The starting design was a nanobody of 125 residues that sat with all three CDR loops against helices and adjoining loops of its target, a YARHG domain-containing protein from a Verrucomicrobiota bacterium. All structures and binding outcomes here were predicted by computer, and none was measured in the laboratory.

Target sequence: MFPETRTRRLTAADVAGWDEDKLRYAINEIYARGGYDFATPEIKDIFMRLSWYNDRVVIGRSQDEAARHLSPLENANLEFLQRIRQARVH

Starting nanobody: QVQLVESGGGSVQAGGSLRLSCAASGNTDNVHTMGWFRQGPGKEREGVASILRVYGSTYYTDSVKGRFTISQDNAKNTIYLQMNSLKPEDTAMYFCAGFVRITLRNLKPGSWDYWGRGTQVTVSS

Structure prediction before any mutation:
């Protein structure tokens, strides 16, 4: 549900109105595209209800392995969103 | 502030159908989960169904599975509850609720942030 994370570089303006849950799930969705096997059961349950994730998930795949299956653009947006979350903790 | 307004309640004979609507207004951007709760005579409020706005994923209490369908129209900030094969035990005040977290299986009323005033559903034998 965050198609922009794979189609263009996100900016601070794009995410200024996003709350923590929206940031978390944008990041989770990027990892899901890489086939990450979510360790947290509630998160996995949410994504397992999406047919595209069922086609991609690889049992036991780590976040690091999932990132290797993402485009350079998706990885850039992943790093950007992680920086935004980190900055808001301060 | 978030305001939730239910409509569509009424009286129906057992086996009948009703469709409830809940229109949300105000600062709804951080309402990530919406749901329906009900409170029957002399009973505590119980969760009926929930829906994630971002993914459309749904969850139902066991007693309504296969009979009730929760859905959404995000362009209208509205959720619906289609209630089929209604039984007298479905008689209750039905409440729309909103939650500021993304969660699928939370049907516990005490954690939810926003509430409508409710709409009465009465199912006669």
């Amino acid at each position: 549900m965050f198609p922009e994370t794979r189609t263009r570089r996100l900016t601070a303006a794009d995410v200024a109105g996003w709350d923590e849950d929206k940031l978390r799930y944008a990041i989770n969705e990027i990892y899901a595209r890489g086939g990450y096997d979510f360790a947290t059961p509630e998160i996995k349950d949410i994504f397992m209800r999406l047919s595209w994730y069922n086609d991609r998930v690889v049992i036991g795949r780590s976040q690091d392995e999932a990132a290797r299956h993402l485009s350079p653009l998706e990885n850039a947006n992943l790093e950007f969103l992680q920086r935004i979350r980190q900055a808001r903790v301060h | 502030q978030v305001q939730l307004v239910e409509s569509g309640g009424g009286s129906v004979q057992a086996g009948g159908s009703l469709r409830l609507s809940c229109a949300a207004s105000g600062n709804t951007d951080n309402v990530h989960t919406m749901g329906w709760f009900r409170q029957g005579p002399g009973k505590e409020r119980e969760g009926v169904a929930s829906i994630l706005r971002v993914y459309g994923s749904t969850y139902y209490t066991d007693s309504v599975k296969g009979r009730f369908t929760i859905s959404q129209d995000n362009a209208k900030n509205t959720i619906y509850l289609q209630m089929n094969s209604l039984k007298p035990e479905d008689t209750a005040m039905y409440f729309c609720a909103g939650f500021v977290r993304i969660t699928l299986r939370n049907l516990k009323p005490g954690s939810w942030d926003y509430w409508g005033r409710g709409t009465q559903v009465t199912v006669s034998s």

Residues are numbered sequentially along each chain, not by an antibody scheme. In CDR1, Asn30 and His32 lay against target Asp19. In CDR2, Tyr55 nestled among target Met1, Tyr25, Ile46, Phe47 and Leu50 and hydrogen-bonded to Glu29. CDR3 reached from target Asp21 to the helix carrying Glu42, Asp45 and Arg49. Each mutant was built on, and compared with, the best design so far, called the template.

## Mutant 1

N30D/V54A ranked far lower than the starting design. Binder Asn30 had rested on target Asp19, and Val54 on target Met1 and Phe2. The mutant could not be placed reliably. Repulsion between aspartates and lost hydrophobic packing were both plausible causes.

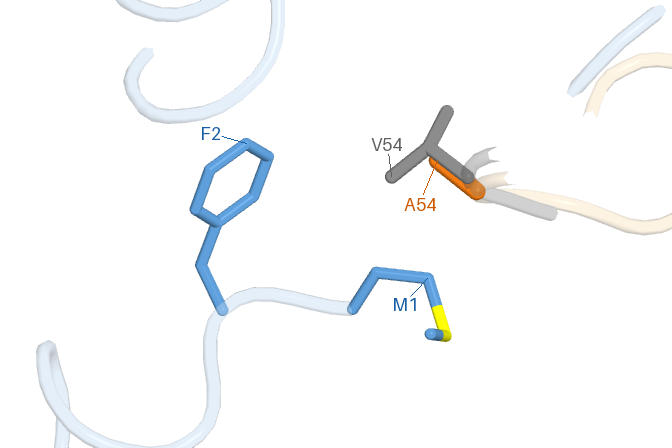
V54A beside target Met1 and Phe2, with the old side chain gray, the new one orange and target residues blue. The close-ups each come from a single predicted structure, whose polar contacts are dashed; some don't hold up in repeat predictions, and the text doesn't count them.

## Mutant 2

N30D/T103K/R105E was predicted to destabilize the complex severely. In the template, Asn30 touched target Asp19, Thr103 hydrogen-bonded to target Glu42, and Arg105 formed a salt bridge with target Asp45. No dependable arrangement emerged for the mutant, perhaps because both new carboxylates would have faced acidic residues.

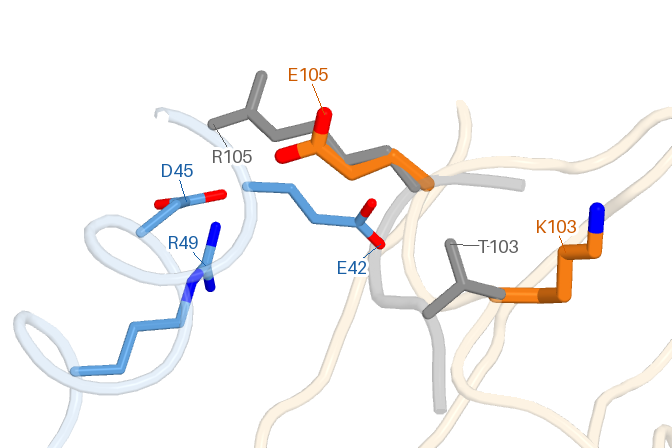
R105E and T103K, overlaid on the template's pose, near target Glu42, Asp45 and Arg49.

## Mutant 3

T58E ranked about level with the template and was not kept. Threonine and glutamate both hydrogen-bonded to target Arg49 through the binder's backbone, which probably explained why the side chain mattered so little.

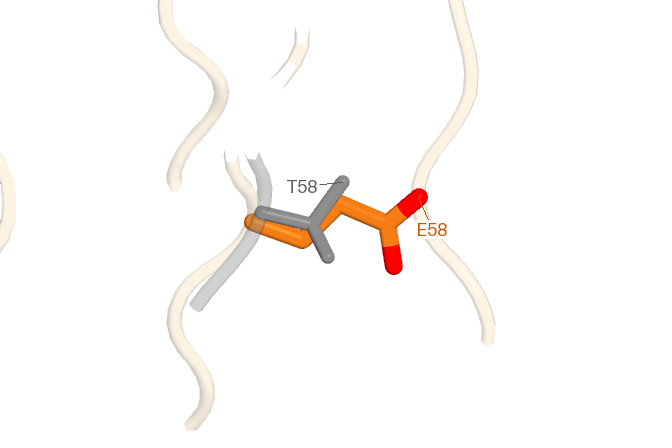
T58E, with no target residue close enough to be drawn.

## Mutant 4

V100N/R101K/I102F was expected to be a stronger binder and became the template. Binder Lys101 still lay against target Asp21, but lacked both the arginine's salt bridge to it and its close approach to the positive target Arg24. Phe102, like the isoleucine, made a backbone hydrogen bond to target Asp21 and packed against that residue and Tyr25. Position 100 remained peripheral.

Elsewhere, binder Asn30 and Val54 gained hydrogen bonds to the backbones of target Gly17 and Met1, respectively, and His32 reached target Lys22. Reduced repulsion or a broader aromatic surface may have helped, but the changes were not tested separately.

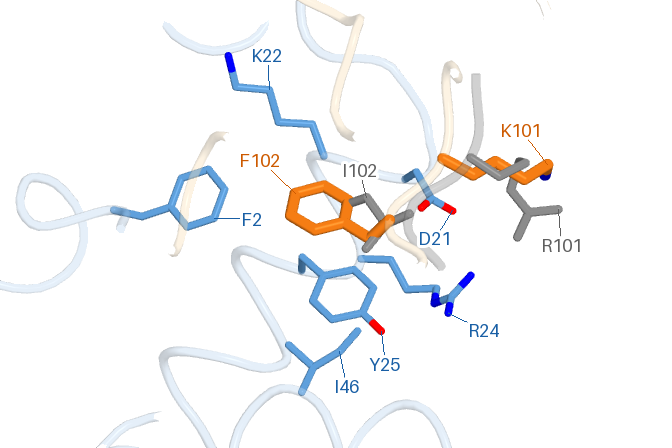
I102F and R101K among target residues including Asp21, Lys22, Arg24 and Tyr25.

## Mutant 5

With H32Q/Y55W/Y59W, the design ranked far lower. Binder His32 had hydrogen-bonded to target Asp19 and Tyr55 to target Glu29, while Tyr59 only grazed target Arg49. The mutant's position was uncertain. Tryptophan is bulkier than tyrosine and lacks its hydroxyl, so it may have fitted poorly at position 55, though the other changes could share the blame.

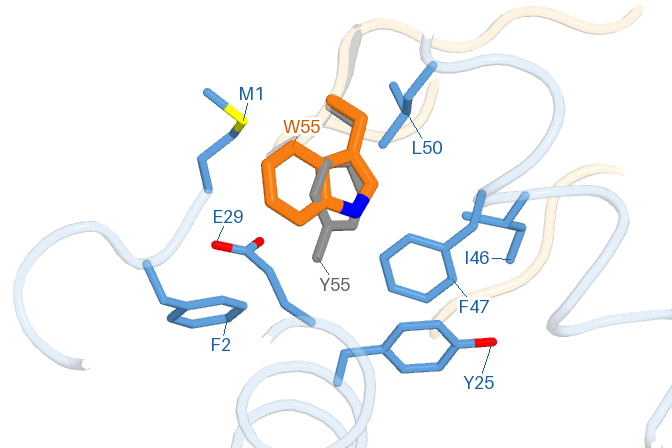
Y55W, overlaid on the template's pose, among target residues including Glu29, Ile46, Phe47 and Leu50.

## Mutant 6

H32Y/L52V left the predicted stability essentially unchanged, and the template stood. Binder Tyr32 preserved the hydrogen bond to target Asp19 and added contact with Asp21, while Val52 touched target Ile46 as the leucine had. Binder Ser57 gained contacts with target Ile46 and Arg49, but binder Asn30 lost its contacts and Val54 its backbone hydrogen bond. The gains and losses apparently cancelled.

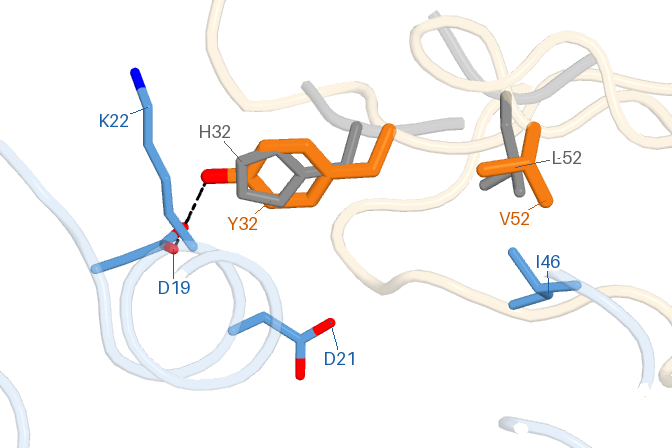
H32Y and L52V with target Asp19, Asp21, Lys22 and Ile46.

## Mutant 7

D29S/H32Y/K101R was expected to be a much weaker binder. In the template, Asp29 skimmed target Lys22, His32 bonded to target Asp19, and Lys101 leaned on target Asp21. The mutant had no trustworthy placement, and the old contacts did not explain why: Tyr32 and Arg101 had each been accommodated in earlier designs.

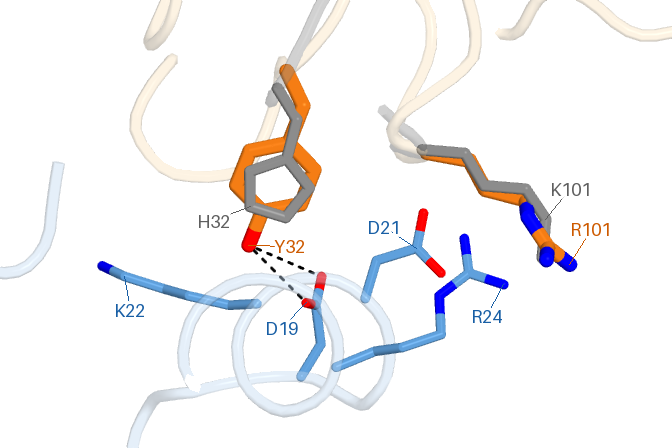
H32Y and K101R near target Asp19, Asp21, Lys22 and Arg24.

## Mutant 8

A large destabilization was predicted for N30D/L52A/N100T. Binder Asn30 had bonded to the backbone of target Gly17 and touched Asp19, Leu52 had covered target Ile46, and Asn100 had made little contact. The new contacts could not be established. Every mutant containing N30D had fared badly, consistent with repulsion from target Asp19, but that change never appeared alone.

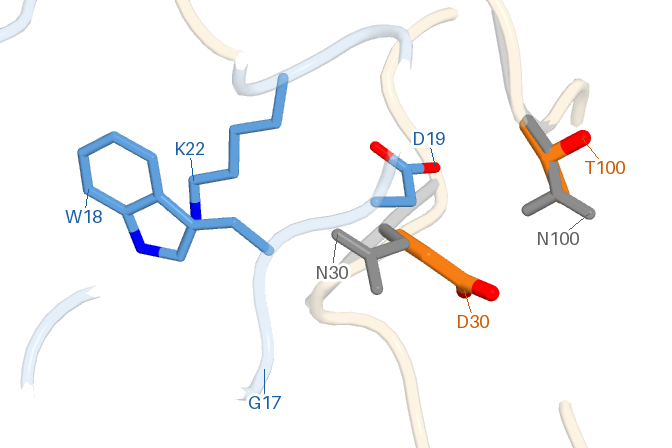
N30D and N100T, overlaid on the template's pose, near target Gly17, Trp18, Asp19 and Lys22.

## Mutant 9

R105N was predicted to stabilize the complex and was carried forward. Binder Arg105 had paired with target Asp45 while lying close to the positive target Arg49. Asn105 made no persistent contact, and the hydrogen bond from binder Thr103 to target Glu42 also disappeared. Since this single change helped despite those losses, the arginine's repulsion and desolvation may have cost more than its salt bridge returned.

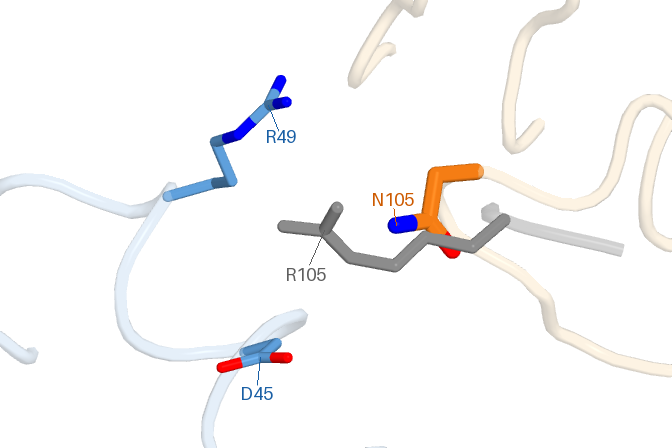
R105N beside target Asp45 and Arg49.

## Mutant 10

H32K/N100K/F102H ranked far below the new template. Binder His32 had contacted target Asp19 and Lys22, Phe102 had packed against target Asp21 and Tyr25, and Asn100 had been marginal. No convincing complex was obtained. Lysine at position 32 might have repelled target Lys22, and histidine offered target Tyr25 a smaller, more polar partner.

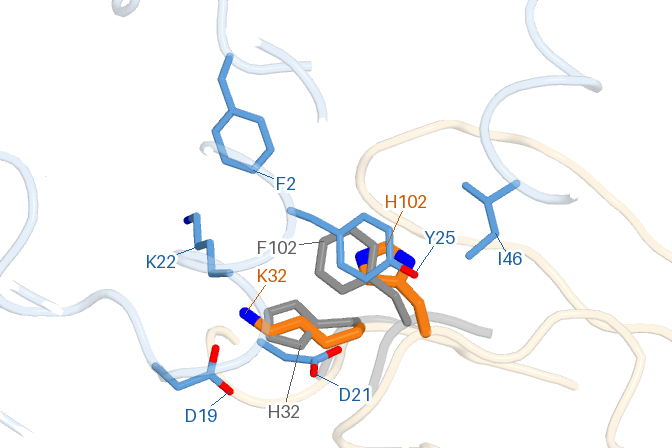
F102H and H32K, overlaid on the template's pose, with target residues including Asp19, Lys22 and Tyr25.

## Mutant 11

H32N/S57L/F102I was expected to bind far more weakly. Binder Asn32 only brushed target Asp19 and Lys22, losing the histidine's hydrogen bond, and Lys101 drew away from target Asp21. Ile102 kept the phenylalanine's contacts. Binder Leu57 gained packing against target Ile46, Arg49 and Leu50, and the backbone of Asp29 bonded to target Lys22. The loss at position 32 was a plausible cause, although it was not isolated.

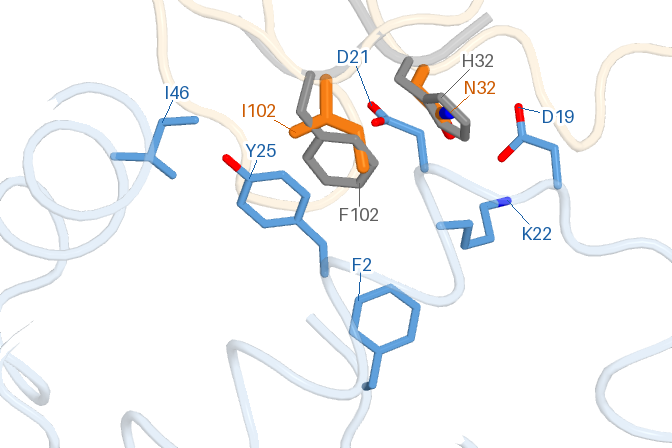
F102I and H32N with target residues including Asp19, Asp21, Lys22 and Tyr25.

## Mutant 12

N30L/H32T/Y59M was predicted to be strongly destabilizing. Binder Asn30 and His32 had both hydrogen-bonded to target Asp19, the former to its backbone, whereas Tyr59 hardly reached target Arg49. The mutant's binding geometry was unresolved. A leucine side chain cannot form hydrogen bonds and threonine may have been too short, so CDR1 possibly lost its hold.

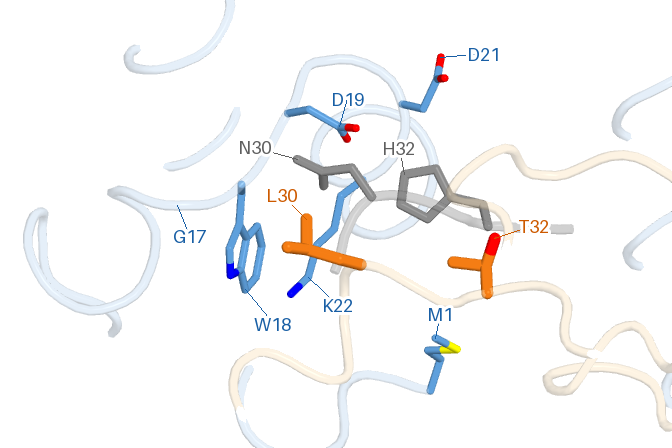
N30L and H32T near target residues including Gly17, Asp19 and Lys22.

## Mutant 13

S57L/T58E ranked higher and became the template. Where binder Ser57 had scarcely touched the target, Leu57 packed against target Ile46, Arg49 and Leu50. Glu58 retained the backbone hydrogen bond to target Arg49.

Leucine suits a surface formed by aliphatic residues and the hydrocarbon stem of an arginine. Because T58E alone had been neutral on an earlier template, S57L was the likelier source of the gain. The same packing had appeared in mutant 11, where the accompanying changes presumably outweighed it.

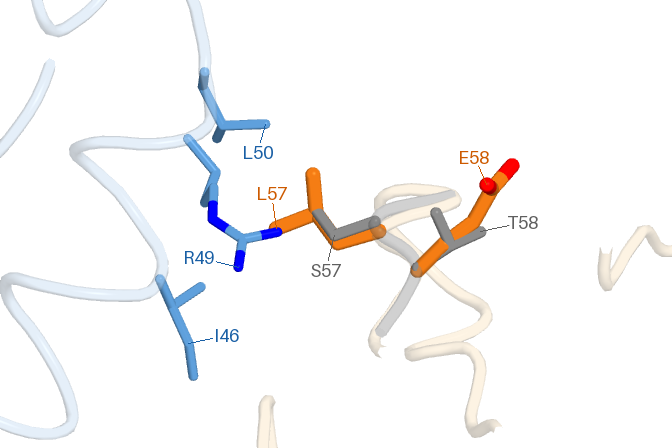
S57L and T58E with target Ile46, Arg49 and Leu50.

## Mutant 14

A much weaker binder was expected from H32N/Y55W/L57E. The changes put at risk the hydrogen bonds from binder His32 and Tyr55 to target Asp19 and Glu29, respectively, and brought a charge to where Leu57 had covered target Ile46 and Leu50. With no reliable structure for the complex, any of the three could have been responsible.

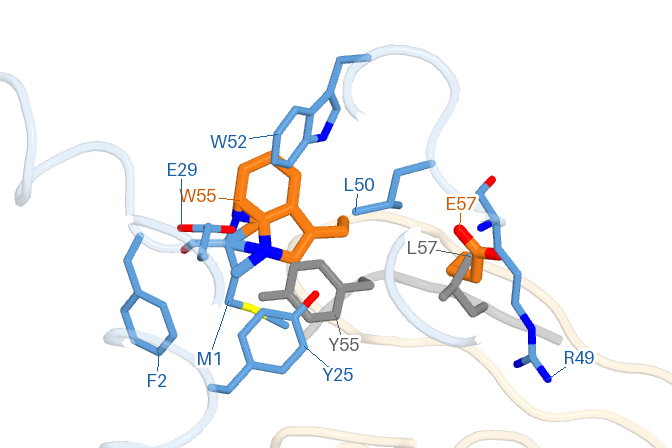
Y55W and L57E among target residues including Tyr25, Glu29, Arg49 and Leu50.

## Mutant 15

H32E/L104F ranked far lower than the template. Binder His32 had bonded to target Asp19, and Leu104 had fitted against target Asp45, Ile46 and Arg49. How the mutant sat remained unclear. Glutamate may have been repelled by target Asp19, and phenylalanine may have crowded the helix.

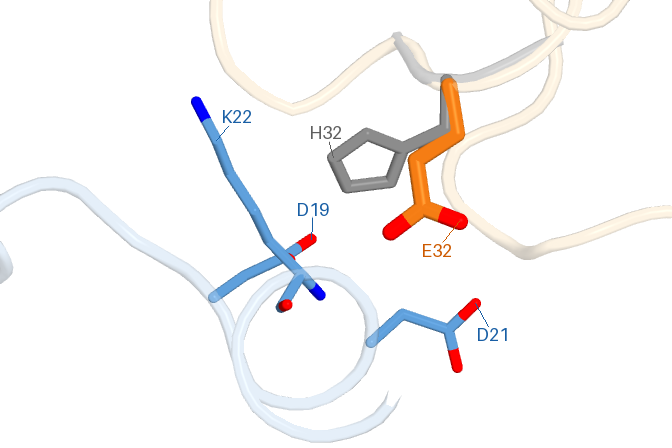
H32E, overlaid on the template's pose, near target Asp19, Asp21 and Lys22.

## Mutant 16

F99L/W112Y/D113N made no appreciable difference to the ranking and was not adopted. None of these CDR3 positions held a lasting contact with the target before or after. Binder Lys101 lost its packing against target Asp21, at little apparent cost.

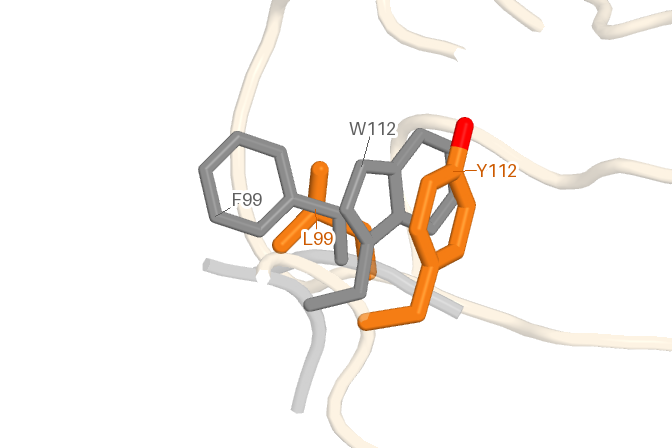
F99L and W112Y, with no target residue near enough to be drawn.

## The final design

The best design was mutant 13, which carried S57L/T58E/V100N/R101K/I102F/R105N. It ranked far higher than the starting nanobody, and its interface was predicted with confidence.

Final nanobody: QVQLVESGGGSVQAGGSLRLSCAASGNTDNVHTMGWFRQGPGKEREGVASILRVYGLEYYTDSVKGRFTISQDNAKNTIYLQMNSLKPEDTAMYFCAGFNKFTLNNLKPGSWDYWGRGTQVTVSS

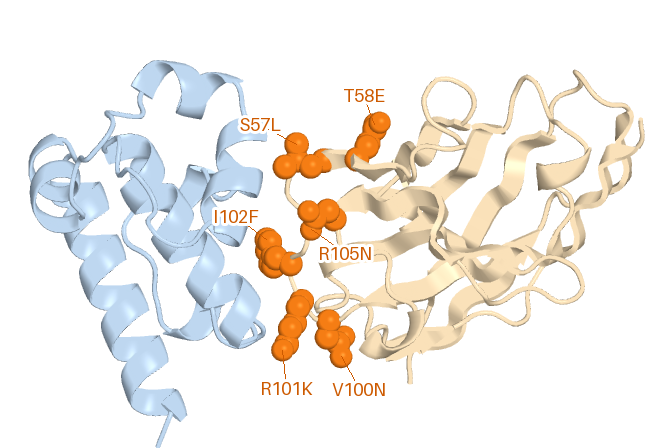
The whole final complex, with the target pale blue, the binder pale orange and the side chains that differ from the start as orange spheres.

The predictions favored a binder whose CDR2 covered the hydrophobic surface of target Met1, Phe2, Ile46, Phe47 and Leu50. Aliphatic side chains served at binder positions 52, 54 and 57, while Tyr55 supplied both a ring for packing and a hydrogen bond to target Glu29. In CDR1, they favored neutral, polar Asn30 and a side chain at 32 able to hydrogen-bond to target Asp19: histidine or, in one background, tyrosine. In CDR3, the preferred combination placed Lys101 against target Asp21, Phe102 against target Tyr25 and Leu104 against target Ile46, with neutral asparagine in place of arginine at 105. Position 58 acted through its backbone and accepted threonine or glutamate.

The predictions disfavored designs with acidic residues at binder positions 30, 32, 57 or 105, tryptophan at 55, alanine at 52 or 54, or any of the nonaromatic residues tried at 32. All of these came in combined changes, so each is a reason for caution rather than an established cause.